# Fitting a minibinder to a clostridial sporulation protein

A protein surface that mixes exposed aromatic rings with charged side chains poses a chemical problem: a binder must cover the nonpolar atoms while leaving polar groups access to water or a suitable partner. Such a site occurs on the stage 0 sporulation protein A homolog from Clostridia.

Target sequence: MGYTIAICDDDKNMADKLTVSLKNEFMKAGRNDVIIDYYDTGVQLLEALKNKMYKAVLLDINMEPMDGFSVAEAIGKSGYRTKIIFVTSHEDVVYDTFDYTPFYFIRKSRYETYVQRVVKKLIAIDGYEKTIVLDDKDGIININSGDITYVQSEDHYLTVHTADGNSYVIRKNMMEFGQDITGTDIIRAHKKYMINYRYISRINQSTNEVIMKAGETLKLGRSYKDTFMKGYMQYRHNRQTYE

The starting binder has 64 residues arranged in four helices: SSLSPLTQGMIDALAEFLGLSREEVERMMRNGDMEDVQEELEDPKNLEEFLRLWKEFYRRYRRR

Predicted starting complex, target first:
Amino acid sequence: MGYTIAICDDDKNMADKLTVSLKNEFMKAGRNDVIIDYYDTGVQLLEALKNKMYKAVLLDINMEPMDGFSVAEAIGKSGYRTKIIFVTSHEDVVYDTFDYTPFYFIRKSRYETYVQRVVKKLIAIDGYEKTIVLDDKDGIININSGDITYVQSEDHYLTVHTADGNSYVIRKNMMEFGQDITGTDIIRAHKKYMINYRYISRINQSTNEVIMKAGETLKLGRSYKDTFMKGYMQYRHNRQTYE
Amino acid sequence: SSLSPLTQGMIDALAEFLGLSREEVERMMRNGDMEDVQEELEDPKNLEEFLRLWKEFYRRYRRR
């Protein structure tokens, strides 16, 4: 599935402007396979969500009678990892003052600037995920790198752990697999481990331990620590900020 | 130059959701301490609760 975005706004002219702006910004970043679907009502979008997943939804919060909030609630209940981006016509100093909000916003009156910032953030998040081909004993499996929690080396094999609690054993060494995951958030942490930043709960720098969200404690190797921590700080920064 | 009802409602919803003062929330919004909140809102139950609060406070500010 390509990078798929939905726009839900009863103003078709605004939706067309957002579509052009989004495609232009993704194209500037080398992403020319973006698919953008338009819905002029929340009901149409909610019906589509029964059969289709979106990476992001641009949602007009001002649709009457408060349909935007109801649509956002339904997206949340779907369980999909869909980013909700609110589109608003409100004139408000807060968008010039507050850079850190619980959701991303696009202000209709200056939509080109906001679209640029949102696209940079979406690409930064997505650009750390890609499809990884695993050649397991039971066949070839495609997985999303974002579902890998950590990778453990032993002898000539790697055990690739996934967020659903499964694991896959492949015949590769760390250097070979490192090439497959280049550009992802899966980073060498130890002679025997690669760890996905997404699944870190906390890092205890005094004990050199990485505490995973699922409860595992993994060792952070001394020779890997500086590079690992620098990347982790950047990872945290990219997720908190958009401009 | 004044905050919109939508933004005012969002700030009060965050304050209620987090159990913080309005001033503390505004500080978080200026200083970049939103990562934990963004993660909490990925949970469907938390998102539903927050959106309900936001809609309620938004309506209160619109009436003024």

All structures and effects on binding described here are computed estimates, and none has been tested by experiment. Each variant is made from the best design so far, and mutations always refer to the binder.

## 1. F50S

The predicted affinity of the F50S variant, set against the starting design, comes out far behind. In binder helix 4, F50 rests against target F103. Serine replaces that aromatic ring with a small polar group, and the binder can no longer be placed reliably on the target. The ring probably supports the interface, the binder's fold, or both, and F50 is retained.

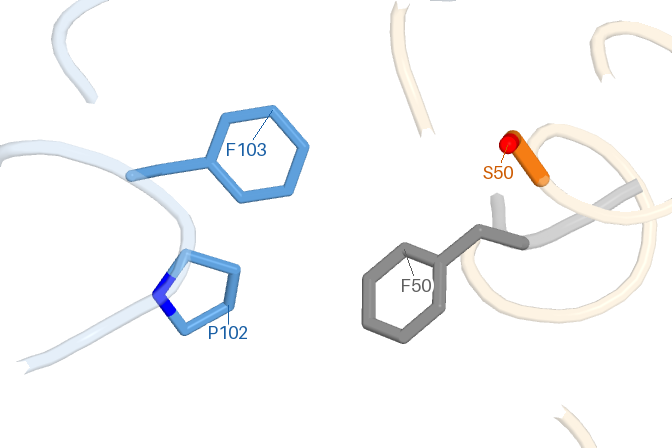
F50S is shown near target P102 and F103, with the variant laid onto the earlier pose, the old side chain gray, the new one orange and target residues blue. Each close-up shows one of several predicted models, with close polar atoms joined by dashes; some don't hold up in repeat predictions, and the text doesn't count them.

## 2. L3V, Q38M and R62A

The variant with L3V, Q38M and R62A is predicted to bind less strongly. Binder Q38, in helix 3, hydrogen-bonds to the backbone of target T101 and lies against P102. Binder L3 only grazes the target, and R62 has no lasting contact. Methionine cannot reproduce the amide's hydrogen bond, a plausible cost, but the new pose is uncertain and the mutations are not separated. None is kept.

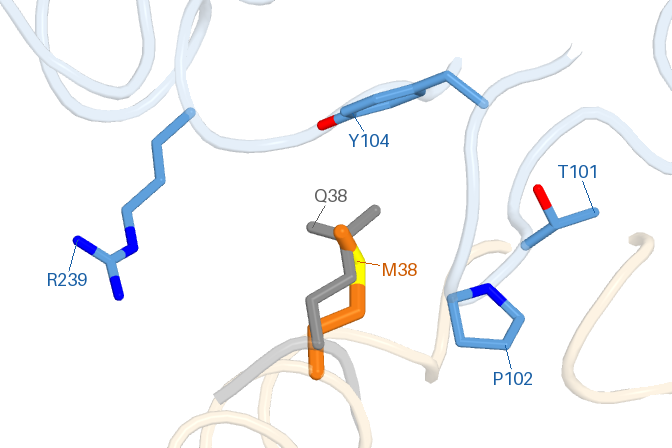
Q38M is shown with target T101, P102, Y104 and R239.

## 3. S4T, M29I and P44Q

Compared with the starting design, the variant with S4T, M29I and P44Q ranks lower for predicted binding and is dropped. Originally, binder loop residues S4 and P44 meet target D92 and G76, respectively. In helix 2, M29 touches target F98 and shares a backbone hydrogen bond with Y100. Branching near the backbone at positions 4 and 29, or losing proline's rigidity, could disturb these contacts, though no dependable pose distinguishes the possibilities.

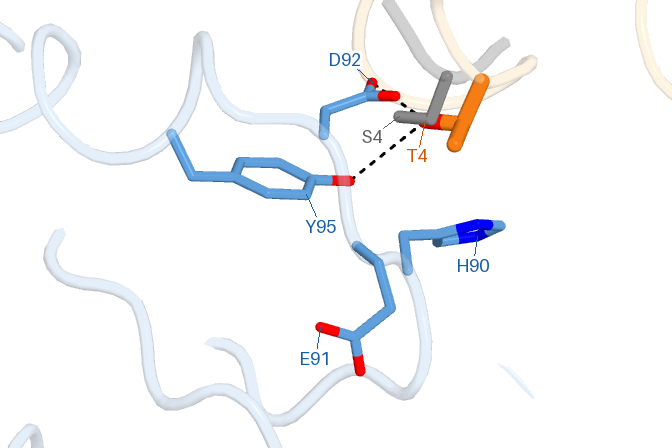
S4T is shown with target H90, E91, D92 and Y95.

## 4. I11Y, E48D and K55I

With I11Y, E48D and K55I, modeled affinity falls behind, so the starting design stays. Binder I11, in helix 1, contacts target F98. In helix 4, E48 forms a salt bridge with target K77, while K55 lies against target F69. Tyrosine adds bulk, aspartate shortens the acid's reach, and isoleucine replaces a flexible chain with a branched one. Any could impair the fit, but the new contacts are unresolved.

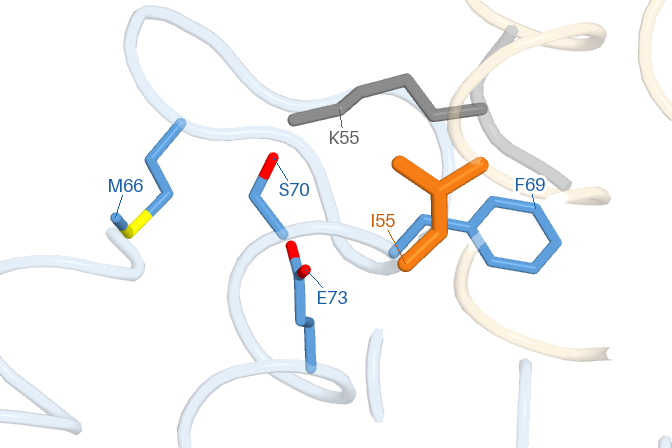
K55I is shown with target M66, F69, S70 and E73.

## 5. R30T

The R30T variant is expected to bind about as strongly as the starting design. In binder helix 2, R30 leans on target F98, whereas the shorter threonine only brushes F98 and Y100. Binder P44 also loses contact with target G76. Arginine's length and charge thus seem to contribute little here, but without a gain the mutation is not adopted.

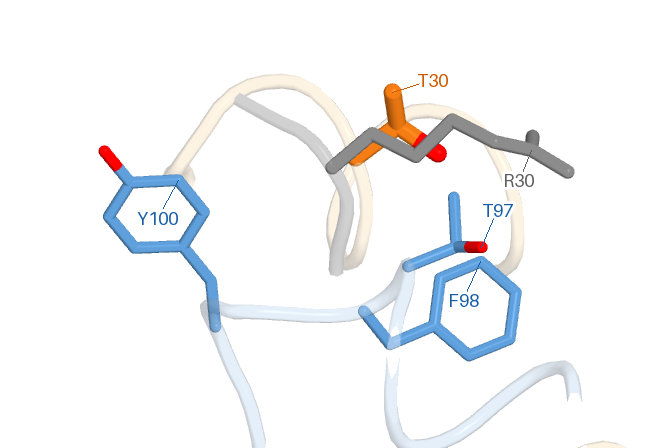
R30T is shown with target T97, F98 and Y100.

## 6. T7N, M29I and N31L

Against the starting design, the variant with T7N, M29I and N31L ranks lower for computed binding and is discarded. Binder T7, in helix 1, suits a mixed surface, hydrogen-bonding to target D92 while touching V94. Asparagine lacks its methyl group. In binder helix 2, M29 contacts target F98, and N31 scarcely reaches target Y100. M29I has now appeared in two weaker predictions without a reliable pose, which casts suspicion on it without isolating its effect.

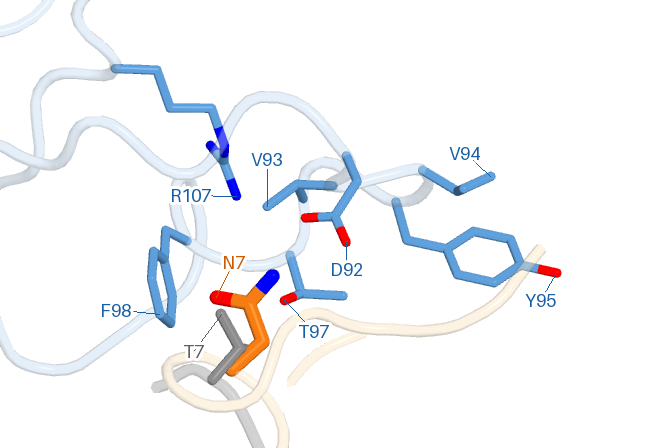
T7N is shown with nearby target residues including D92, V94 and F98.

## 7. E26W, L47M and W54D

The predicted affinity of the variant with E26W, L47M and W54D comes out far behind. Binder W54, in helix 4, nestles among target F69, F86, F103 and F105. Binder L47 also meets target F103, and E26 meets target F98. Placing a small, charged aspartate among those rings would sacrifice nonpolar contact and strip water from a carboxylate. This is the likeliest explanation, although the pose is unresolved and the other mutations may contribute. All are rejected.

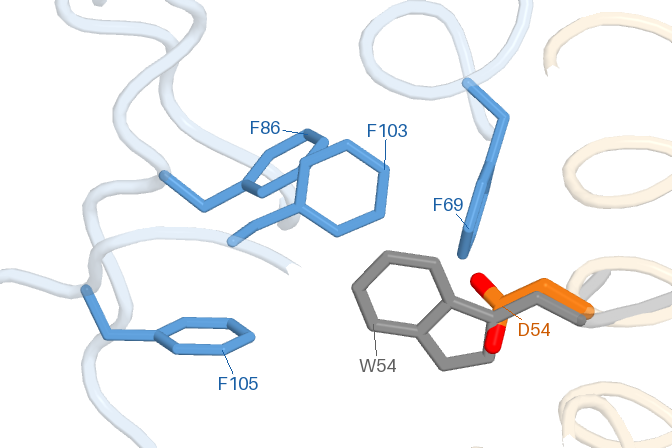
W54D is shown with target F69, F86, F103 and F105, with the variant laid onto the earlier pose.

## 8. M10F, M34G and K55I

The variant with M10F, M34G and K55I is predicted to bind less strongly and is set aside. Binder M10, in helix 1, touches target P102 and F105; loop residue M34 covers target Y100 through P102; and K55 meets target F69. A rigid ring may fit poorly at position 10, glycine removes a side chain altogether, and K55I again accompanies a decline. The model offers no clear placement to help assign the cause.

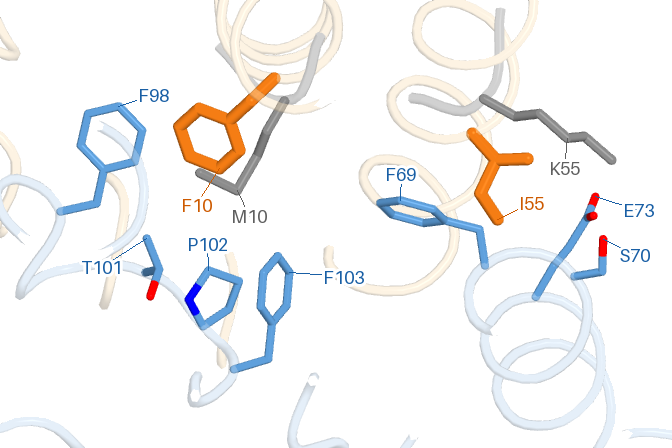
M10F and K55I are shown with target residues including F69, E73, F98 and P102.

## 9. F50G

Relative to the starting design, the F50G variant ranks far lower for predicted binding. Glycine removes the ring that meets target F103, may loosen binder helix 4, and yields no trustworthy pose. Since serine also causes a large decline, loss of the bulky hydrophobic side chain is the simplest shared explanation. F50 stays.

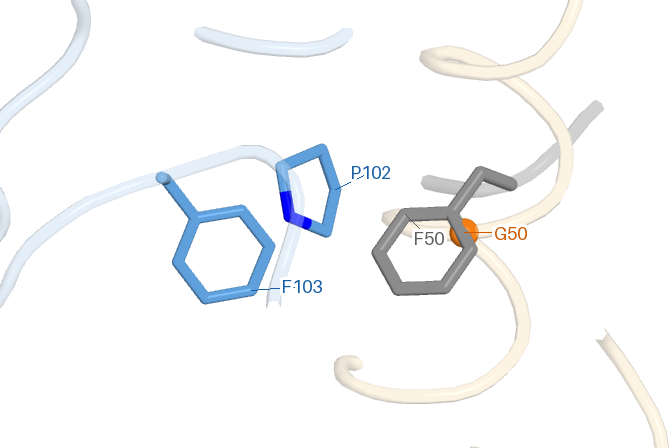
F50G is shown with target P102 and F103.

## 10. S4R

The modeled affinity of the S4R variant comes out about even with the starting design. Binder S4 hydrogen-bonds to target D92, whereas arginine merely skims target H90. Binder T7 also loses its bond to D92, and L6 and P44 lose contacts, while L51 gains one with target F103. The bonds to D92 appear dispensable, or their loss is compensated. S4R is not carried forward.

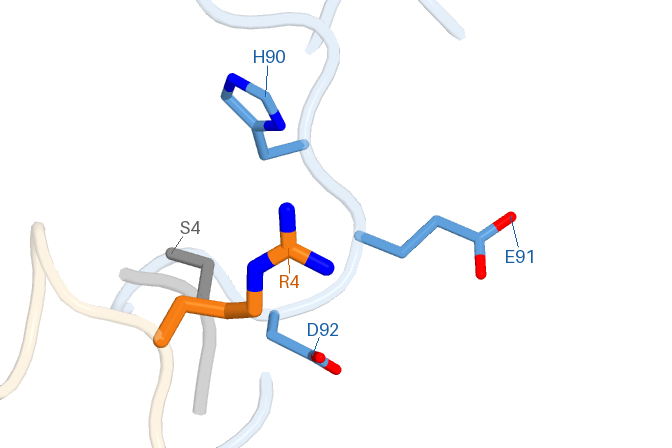
S4R is shown with target H90, E91 and D92.

## 11. S1E

The S1E variant is expected to bind about as strongly as its parent, which remains the best design so far. At the binder's amino terminus, serine grazes target V93, and glutamate finds no steady partner. Elsewhere, binder K55 gains a salt bridge to target E73 and Y58 reaches target P65, while contacts with target H90 and Q240 disappear. The added charge probably remains in water, where it costs little.

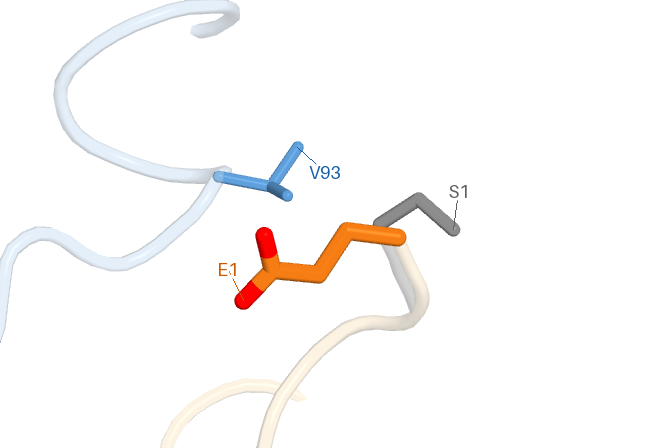
S1E is shown near target V93, with the old binder laid onto the new pose.

## 12. E26Q, E35D and L51R

Benchmarked against the starting design, the variant with E26Q, E35D and L51R ranks lower for predicted binding and is not kept. Binder E26 and E35 contact target F98 and Q240, respectively, and their replacements are fairly conservative. L51, in helix 4, lies against target A72 and E73. Arginine might pair with that glutamate, but it also brings charge near the aromatic patch. Burying this charge could explain the decline, though the new arrangement is uncertain.

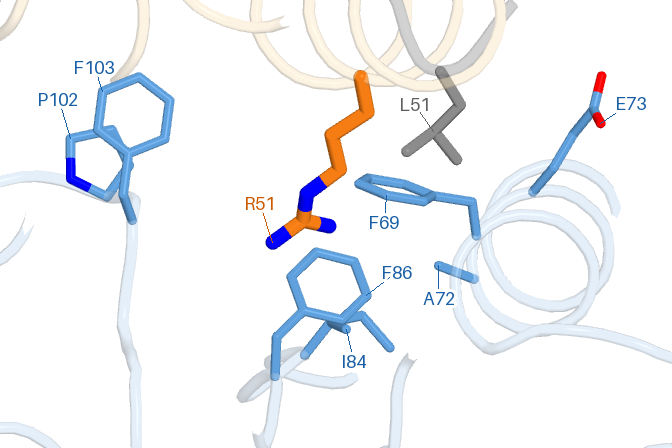
L51R is shown with target residues including F69, A72, E73, F86 and F103.

## 13. L3R, Q38K and Y58F

With L3R, Q38K and Y58F, computed affinity comes out behind, and the starting design stands. Binder L3 makes only glancing contact, and phenylalanine preserves the ring that Y58 presents to target F69. Lysine may fail to reproduce the geometry of the hydrogen bond from binder Q38 to the backbone of target T101. That inference agrees with the variant containing Q38M, but neither isolates position 38 or gives a reliable pose.

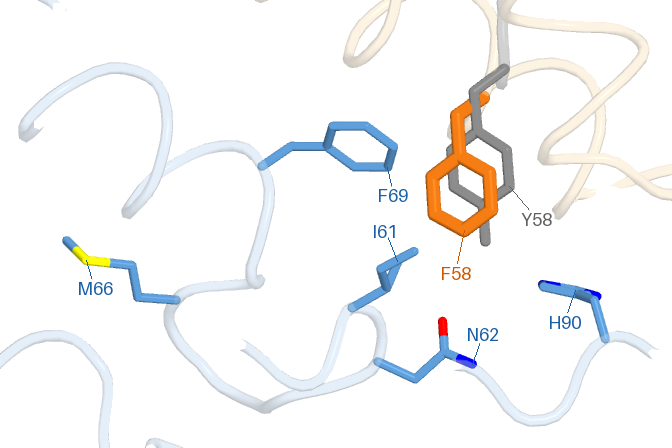
Y58F is shown with target I61, N62, M66, F69 and H90.

## 14. L51M

The L51M variant is predicted to bind much more strongly and becomes the best design so far. Methionine preserves leucine's contacts with target A72 and E73 and also reaches F69, F86 and F103. Its longer, unbranched chain probably lets helix 4 fill space among these rings, with a polarizable sulfur and without the charge that arginine brings.

Nearby, binder P44 gains contacts with target G79 and R81, and L47 with target I75. Binder E35 leaves target Q240, and E48 loses its salt bridge to target K77, so the improvement evidently requires neither interaction.

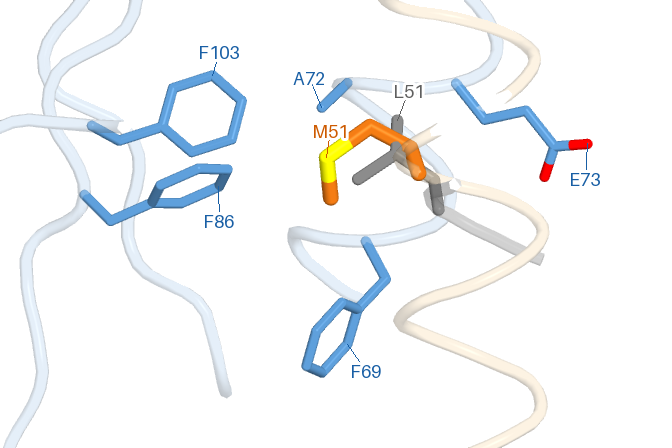
L51M is shown with target F69, A72, E73, F86 and F103.

## 15. L3Y, L41V and E48A

Compared with the L51M design, the variant adding L3Y, L41V and E48A ranks higher for predicted binding, and all three are kept. Binder position 3 moves from target V93 to T97 and F98, where tyrosine offers a broad aromatic surface. In helix 3, V41 retains leucine's contact with target F103. In helix 4, A48 fits against target E73, G76 and K77, removing a negative charge that sits close to E73 in the parent.

Binder Q38 gains contact with target Y100 and a hydrogen bond to Y104. Meanwhile, binder T7 loses its bond to target D92, and M34 withdraws from target T101 and P102. Reduced repulsion and new aromatic contact are both plausible benefits, but no single mutation can be credited.

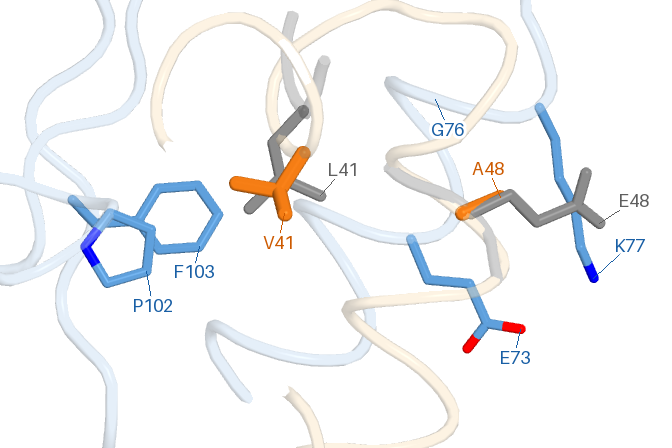
E48A and L41V are shown with target E73, G76, K77, P102 and F103.

## What the target favors

The best design overall carries L3Y, L41V, E48A and L51M. Its interface is modeled with confidence, and its predicted binding is far better than that of the start.

Final sequence: SSYSPLTQGMIDALAEFLGLSREEVERMMRNGDMEDVQEEVEDPKNLAEFMRLWKEFYRRYRRR

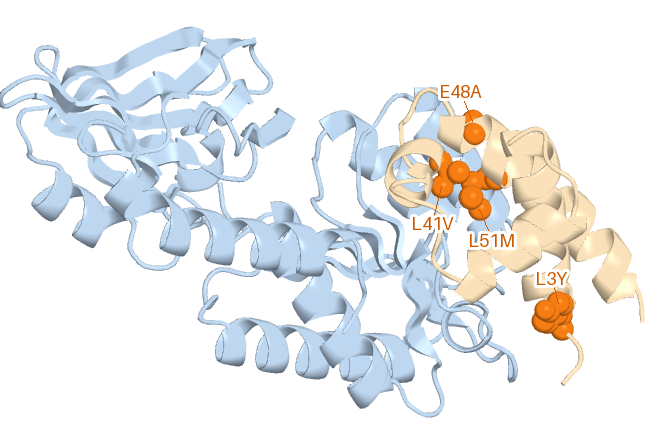
The final complex is shown with the target pale blue, the binder pale orange and the side chains changed by L3Y, L41V, E48A and L51M as orange spheres.

The predictions favor a hydrophobic face on binder helix 4 against target F69, F86, F103 and F105. The clearest evidence supports a large ring at position 50 and a flexible methionine at 51. Combined mutations also suggest keeping tryptophan at 54, a hydrogen-bonding glutamine at 38 and methionine at 29, and they support tyrosine at 3, valine at 41 and alanine at 48 as a group. Binder positions 1, 4 and 30 tolerate the polar replacements tried singly.

The predictions disfavor small residues at binder position 50 and, less directly, charge at 51 or 54 and an acid at 48 beside target E73. They point toward covering the aromatic patch closely with uncharged side chains and leaving charges at its rim, near water or an opposite charge.